Researcher: The target is a DUF4440 domain-containing protein from Burkholderiaceae.

Target sequence: MNEQLVRDHLLTRYDAWMKAIAEKDIDAIASIYANDAVYMPPGQPRHTGKEAILAVWRTYFTRPDFKALYTPVISISTGLDIAYDVGSYVISLTRDDAPVEIRGKYVVIWKKEQGDWFVAVDIDNTDHPL

Starting minibinder: GRTVTVESDNATARIAEDGTVYVHIKRDDVDIRVRLYSPNGVIMASISTPDYDYRVDVDVDDERGITTITVTKPDGEKIRVRVKD

Backbone model:
Amino acid sequence: MNEQLVRDHLLTRYDAWMKAIAEKDIDAIASIYANDAVYMPPGQPRHTGKEAILAVWRTYFTRPDFKALYTPVISISTGLDIAYDVGSYVISLTRDDAPVEIRGKYVVIWKKEQGDWFVAVDIDNTDHPL
Amino acid sequence: GRTVTVESDNATARIAEDGTVYVHIKRDDVDIRVRLYSPNGVIMASISTPDYDYRVDVDVDDERGITTITVTKPDGEKIRVRVKD
């Protein structure tokens, strides 16, 4: 196994994740996170474990539609068992008379577990106050 | 089916059966893969360049069926790719 093969595989995992978001597919979201994953969004307590994380995603899926641009930057450990994505996002909302833009950055840590890759840590914060 | 075209020799584009649009921009030291998972929603721009100072901006005009991807290099040079539906 080499770094490029891991990178290509992680891109397919991101493809699945992004499609799950676009389709609001909660079961597909569940397949992305490790059972013991941690999610740390801005302005909230830490969410530990897949079920707590899915509850947050169910809330997100009740919100109005928006445009999102994610720019991942992926680094892979020399042991090919941990990867970290230090990326950025722009979320755009269009209301009747005003655009709203939310810019931020994130770290997503992937771990290899039982022959596949799962998100272990997902943290983000906005570039501006909540 | 639905097809997409790109107005650049430095990029290719295709549309999958589920409607996902894949754009690959490759020119000199730039290698960027853009995936539009919904015409109005989620976009991922995966950067493979060695320099994190590259910026990607994506403008989706659904009314005209035009997506404009602008890559800004660290020296300020811009690469623009237009994808037509």

Modeller: All structures and binding outcomes here are computational estimates, and none has been measured.

Researcher: Is binding impaired by the replacement M44→F in the binder's fifth strand?

Modeller: Yes, predicted binding is impaired, so the starting design remains the parent sequence. Methionine rests against the target's Y14, M18 and P72. Phenylalanine keeps these and adds target Y70, but binder G41 loses its backbone hydrogen bond with target A68. The rigid ring may fit this hydrophobic patch less easily than a flexible chain.

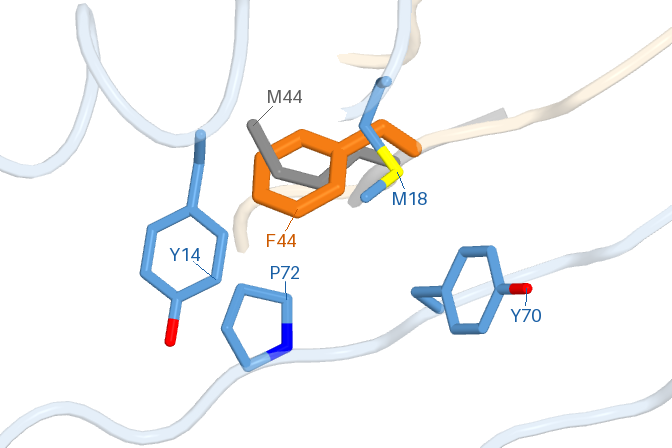
M44→F beside target Y14, M18, Y70 and P72, with the old side chain gray, the new one orange and target residues blue. Here and below, any dashes link polar atoms that lie close in one sampled model; the description keeps to bonds found in a majority of the models.

Researcher: Does R35→K/I43→F, in strands 4 and 5, tighten or loosen the modelled complex?

Modeller: It loosens it greatly. Lysine forms a salt bridge with target D15, which arginine only grazed. Phenylalanine keeps isoleucine's backbone hydrogen bonds and extends its packing from target L69 to K67 and A68, while binder V42 leaves target Y70. These contacts don't explain so large a drop.

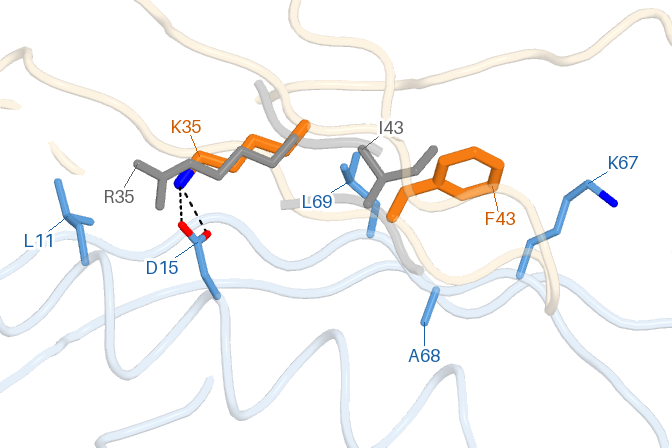
R35→K/I43→F with target L11, D15, K67, A68 and L69.

Researcher: Is the T70→I/D75→N mutant a stronger or weaker binder than the parent sequence?

Modeller: Neither; it is predicted to be about on par and isn't kept. These binder positions, in strand 7 and a loop, make no lasting contact with the target before or after.

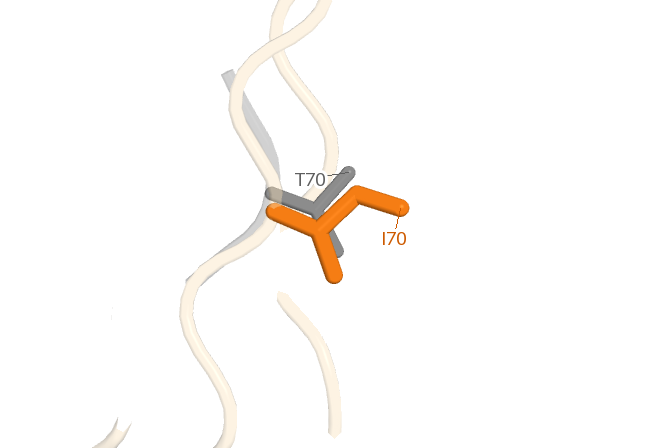
T70→I, with no target residue near enough to draw.

Researcher: Claim: Y37→K/A45→I, in strands 4 and 5, binds better than the parent sequence. Agree or disagree?

Modeller: Disagree; it is predicted to bind far worse, and cannot be placed reliably on the target. Tyrosine hydrogen-bonds to target D15 and lies against M18 and K19, while alanine pairs its backbone with target Y70. Losing the ring or crowding the paired strands could each be responsible.

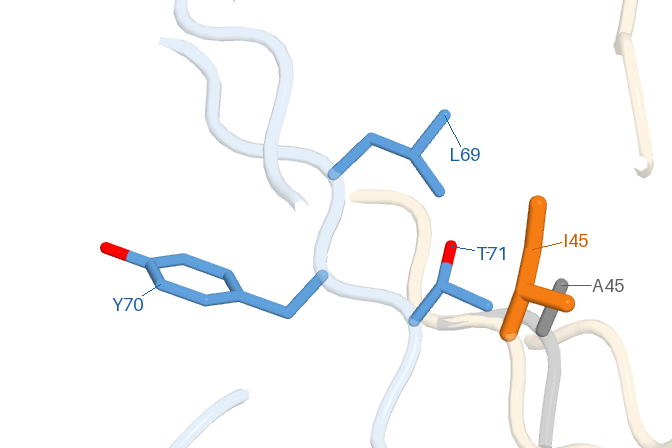
A45→I with target L69, Y70 and T71.

Researcher: How does Y37→R/S38→I compare with the parent sequence?

Modeller: It probably underperforms. Arginine only brushes target K19 and E23, giving up tyrosine's hold on the helix, and loop position 38 loses its faint contact with target A22. The salt bridge from binder D18 to target K19 also goes, despite new packing elsewhere. Both mutants lacking Y37 suggest its ring matters, though neither isolates it.

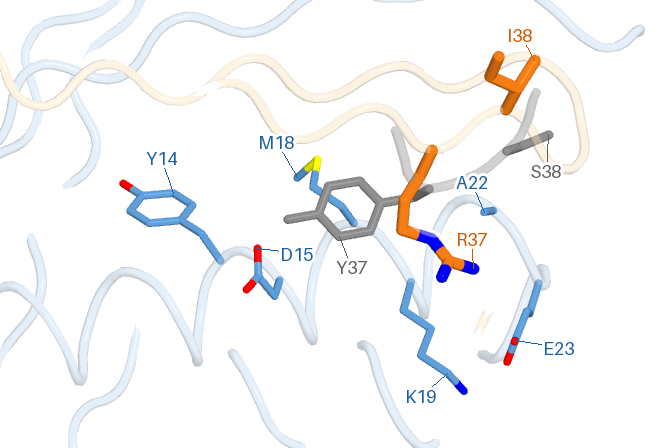
Y37→R/S38→I with target D15, M18, K19, A22 and E23.

Researcher: Does V56→S, in strand 6, impair binding?

Modeller: Not at all; predicted binding is enhanced, and this becomes the parent sequence. Valine skims target L69, and serine skims L69 and T71, but the pose shifts. Binder T20 now hydrogen-bonds to target K19 and binder Y22 meets target D15, while binder Y37 releases D15 and binder G41 loses its bond with target A68. The smaller side chain may let the binder settle differently.

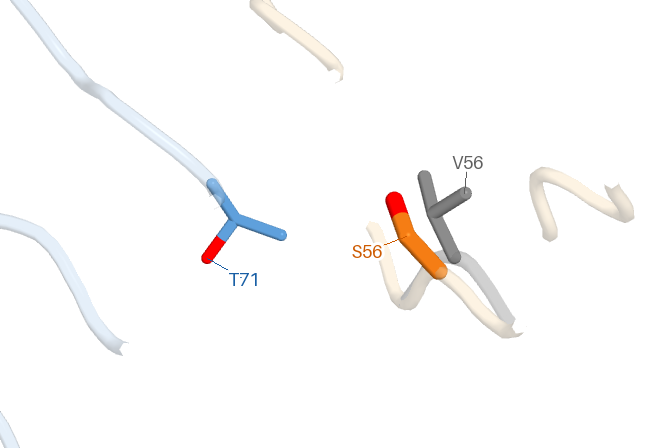
V56→S beside target T71.

Researcher: In the model, does S46→P tighten or loosen the complex?

Modeller: It loosens it severely, leaving no trustworthy arrangement. Serine has only light contact with target Y70 and P72, but it sits in strand 5, which pairs with the target's strand. Proline lacks an amide hydrogen and restricts the backbone, so it probably distorts that pairing.

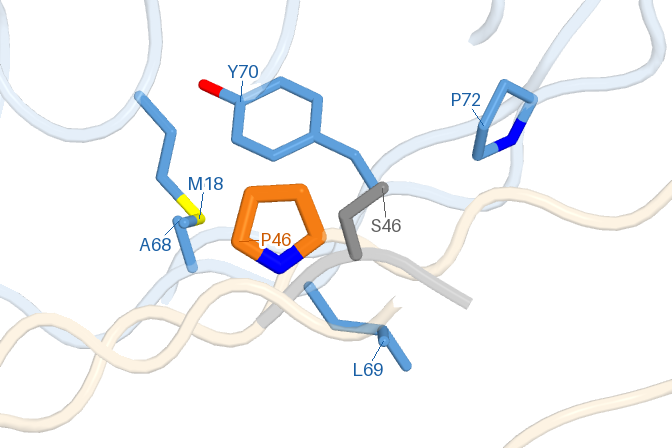
S46→P laid onto the earlier pose, with target M18, A68, L69, Y70 and P72.

Researcher: Is S48→T/D57→N, in strands 5 and 6, stronger or weaker than the parent sequence?

Modeller: About level in predicted binding, so the parent sequence stays. Both replacements are conservative and leave marginal contacts as they were: position 48 with target L11 and P72, and position 57 with target L69.

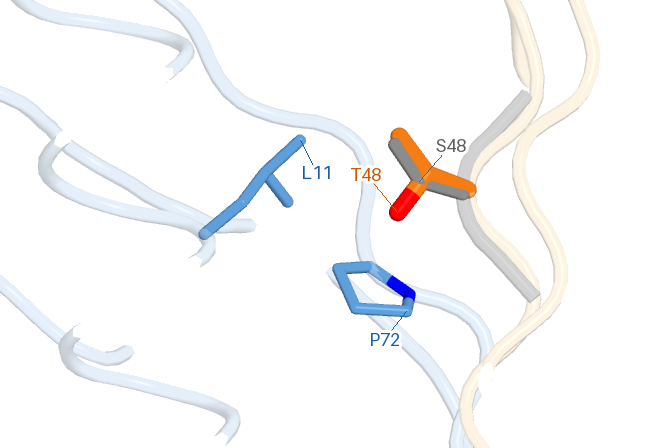
S48→T beside target L11 and P72.

Researcher: Suppose I claim that L36→Y/T49→L is a better binder. Do you agree?

Modeller: I agree; it is predicted to bind better, and both replacements carry forward. Loop residue 49 goes from grazing target P72 and V73 to packing against T71 and making a backbone hydrogen bond with P72. Binder S56 gains a hydrogen bond to target T71, and binder D62 a salt bridge with target K67. Position 36, in strand 4, stays out of steady contact, so leucine is the likelier contributor, though it isn't tested alone.

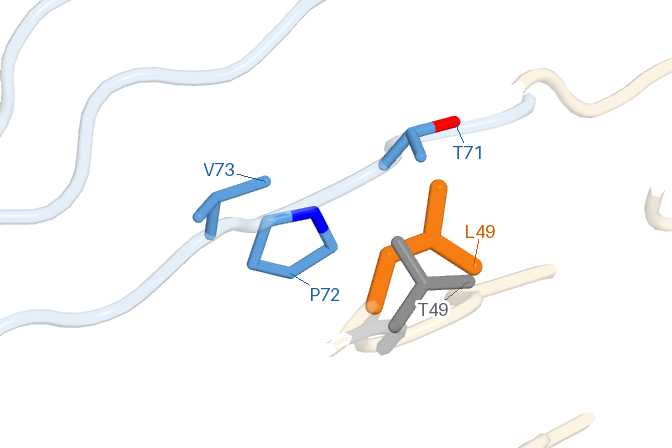
T49→L with target T71, P72 and V73.

Researcher: Evaluate I47→V, in strand 5, against the parent sequence.

Modeller: It probably outperforms it, and is kept. Valine, one carbon shorter, gives up packing against target L69 but retains the backbone bond with Y70, and binder S46 now rests on that tyrosine. Less bulk may help the paired strands fit together.

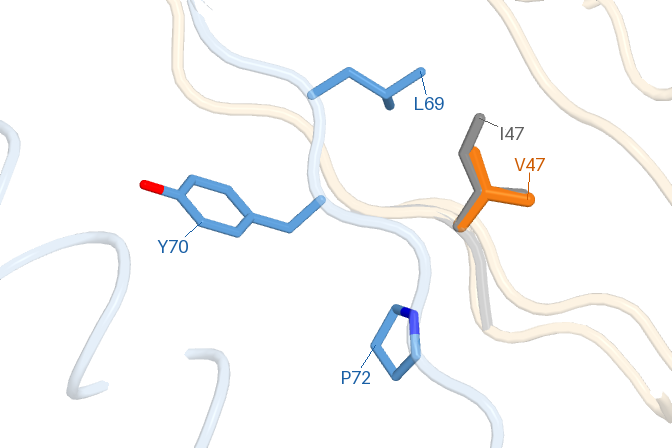
I47→V with target L69, Y70 and P72.

Researcher: Is binding impaired by A45→G/S46→N, in the same strand?

Modeller: Yes, heavily, in the prediction. Glycine keeps the backbone bonds with target A68 and Y70, and asparagine adds a hydrogen bond to target D15 and contact with M18. However, binder D18 and T20 both lose target K19. Glycine's flexibility or asparagine's new attachment might alter how the binder sits; the two can't be separated here.

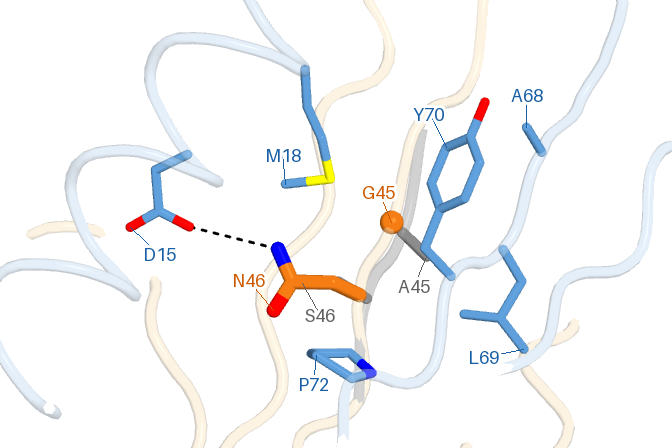
A45→G/S46→N with target D15, M18, A68 and Y70.

Researcher: Does V42→T, in the loop before strand 5, make the modelled complex tighter or looser?

Modeller: Much looser. Valine nestles against target A22, D65 and F66. Threonine keeps F66 and hydrogen-bonds to D65, but loses A22, and binder D18 and T20 again release target K19. As the two side chains are similar in shape, this spot seems to prefer a nonpolar one.

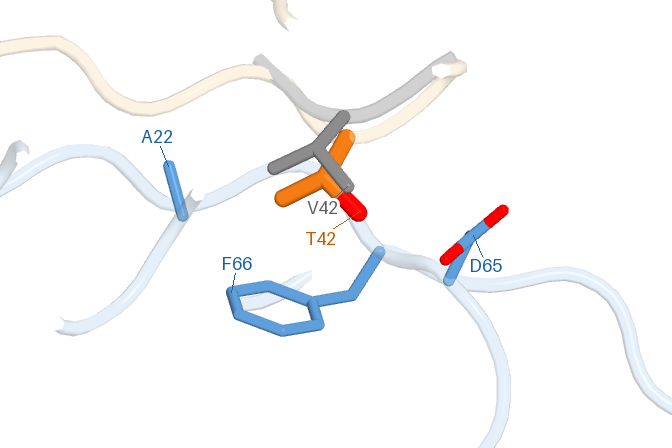
V42→T with target A22, D65 and F66.

Researcher: Is N40→L, in that same loop, a stronger or weaker binder than the parent sequence?

Modeller: Weaker, by prediction. Either side chain hardly reaches target D65, and the only new contact is between binder M44 and target A68. The contacts don't account for the decline.

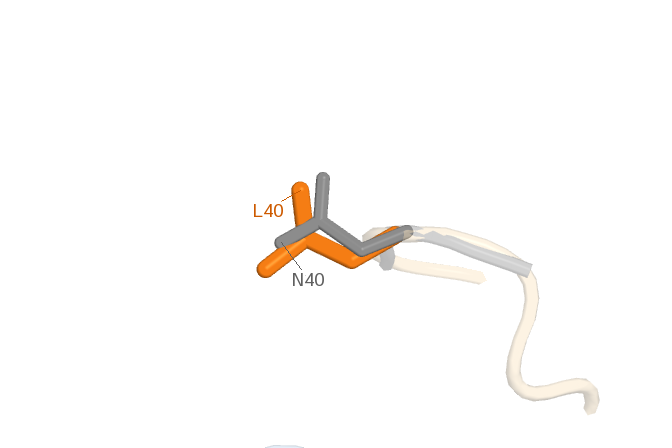
N40→L, with no target residue close enough to show.

Researcher: Claim: Y52→M/S56→N improves on the parent sequence. Agree or disagree?

Modeller: Disagree; computed binding is far worse. The loop tyrosine spans target V73 and V86, whereas methionine reaches only V73. Asparagine preserves the hydrogen bond to target T71, yet binder D18 and T20 lose target K19. This pair alone doesn't show which replacement does the damage.

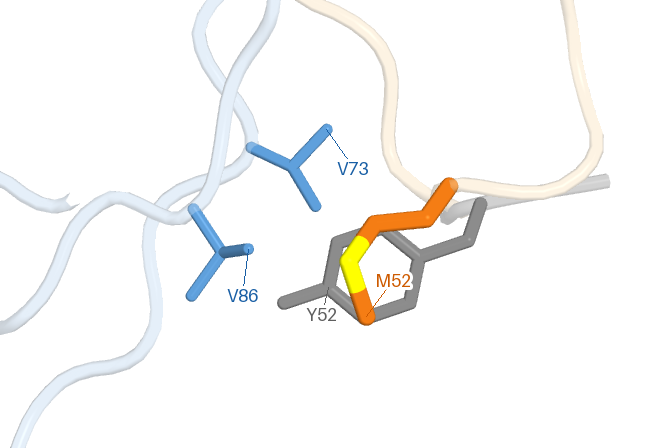
Y52→M beside target V73 and V86.

Researcher: How does I43→L affect this binder?

Modeller: It probably falls far below the parent sequence, and no dependable bound structure emerges. Isoleucine lies against target K67 and pairs its backbone with F66 and A68. Its beta-branched shape favors strands and may steady this end of strand 5, which would also fit the poor result of the mutant carrying phenylalanine here.

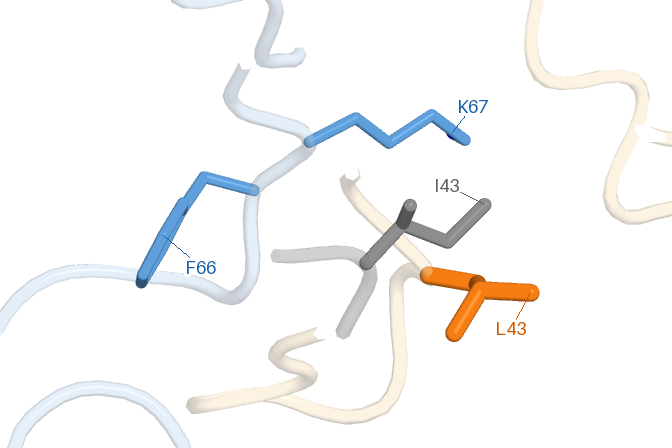
I43→L laid onto the earlier pose, with target F66 and K67.

Researcher: Does binding suffer with R35→Y?

Modeller: Yes, it is predicted to. In this parent sequence, arginine lies across target D15 and M18 and forms a salt bridge with D15. Tyrosine keeps the packing but offers a neutral hydrogen bond. Binder R33 switches from target D8 to D15, and binder T20 loses target K19. Arginine's charge and reach together may suit this site.

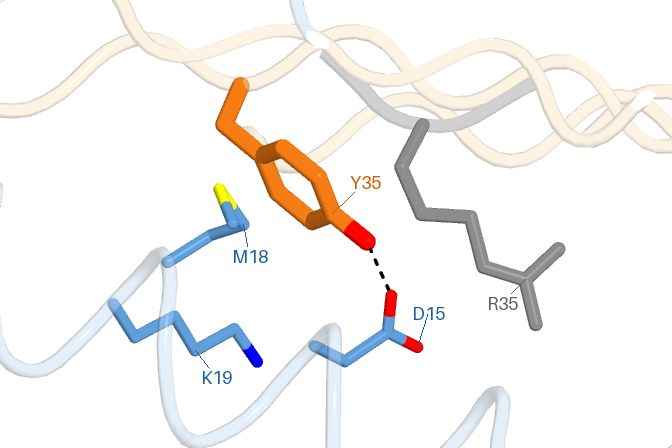
R35→Y with target D15, M18 and K19, the old binder laid onto the new pose.

Researcher: Does S56→N on its own tighten or loosen the complex?

Modeller: It loosens the modelled complex sharply. Serine's hydrogen bond to target T71 gives way to simple packing, and binder D18 and T20 lose target K19. This replacement could therefore explain the Y52→M/S56→N result by itself. With serine ahead of both valine and asparagine, small size seems important here.

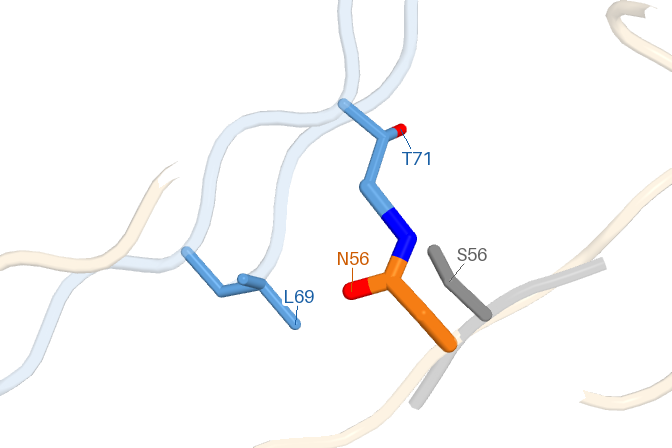
S56→N beside target L69 and T71.

Researcher: Is the S46→W mutant stronger or weaker than the parent sequence?

Modeller: Neither; expected binding is about the same, and it isn't adopted. Serine rests only on target Y70, while tryptophan also covers L11, Y14, D15, M18 and P72 and hydrogen-bonds to D15. Binder Y22 loses its hydrogen bond to target K19, which may offset the added burial.

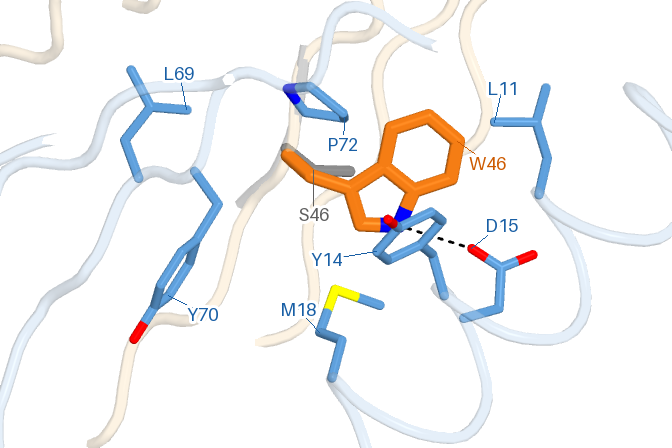
S46→W with target L11, Y14, D15, M18, Y70 and P72.

Researcher: Claim: S46→M/V58→M binds better than the parent sequence. Agree or disagree?

Modeller: Agree; predicted binding improves, and both are kept. Position 46 trades target Y70 for Y14 and P72, while position 58, in strand 6, extends from target L69 to K67 and A68 as well. Flexible methionines plausibly adapt to the surfaces on either side of the target's strand, but neither can be credited alone.

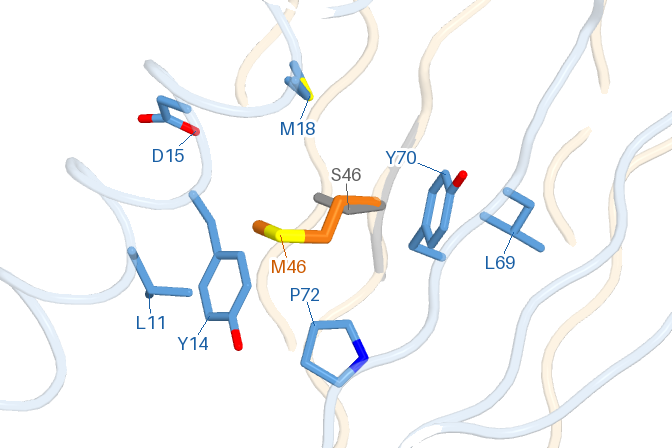
S46→M with target Y14, M18, Y70 and P72.

Researcher: Which design is best overall?

Modeller: That last mutant, which is predicted to bind far better than the start, with a confidently modelled interface. It carries L36→Y/S46→M/I47→V/T49→L/V56→S/V58→M.

Final sequence: GRTVTVESDNATARIAEDGTVYVHIKRDDVDIRVRYYSPNGVIMAMVSLPDYDYRSDMDVDDERGITTITVTKPDGEKIRVRVKD

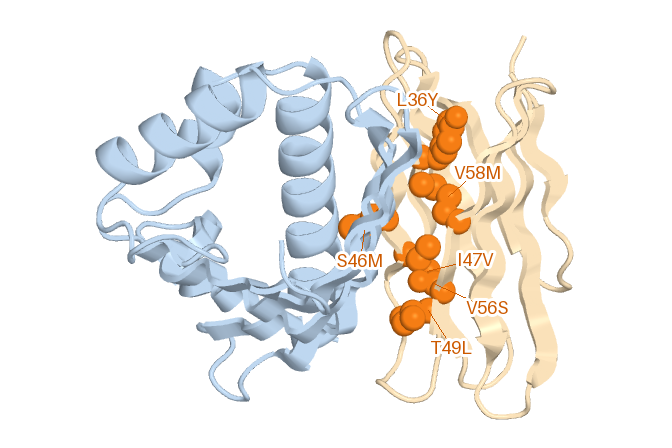
The final complex, with the target pale blue, the binder pale orange and side chains that differ from the start as orange spheres.

Researcher: What does this target want from a binder?

Modeller: The predictions favor backbone pairing, with binder I43, A45, V47 and L49 running along target F66, A68, Y70 and P72. Hydrophobic side chains surround that seam. Binder V42, M44 and M46 cover the patch containing target Y14, M18, A22 and F66, binder M58 lies over target K67 to L69, and binder Y52 meets target V73 and V86.

On the target's helix, they favor keeping binder Y37, with binder R33 and R35 opposite target D8 and D15. Binder D18, T20 and Y22 all hold target K19, and many poorer mutants lose part of that grip. Binder position 56 does best with a small serine facing target T71.

They argue against proline in the pairing strand, leucine at binder position 43, phenylalanine at 44, threonine at 42, leucine at 40 and asparagine at 56. Extra contacts alone aren't enough: tryptophan at 46 touches much more of the target without a predicted gain, while trimming position 47 helps.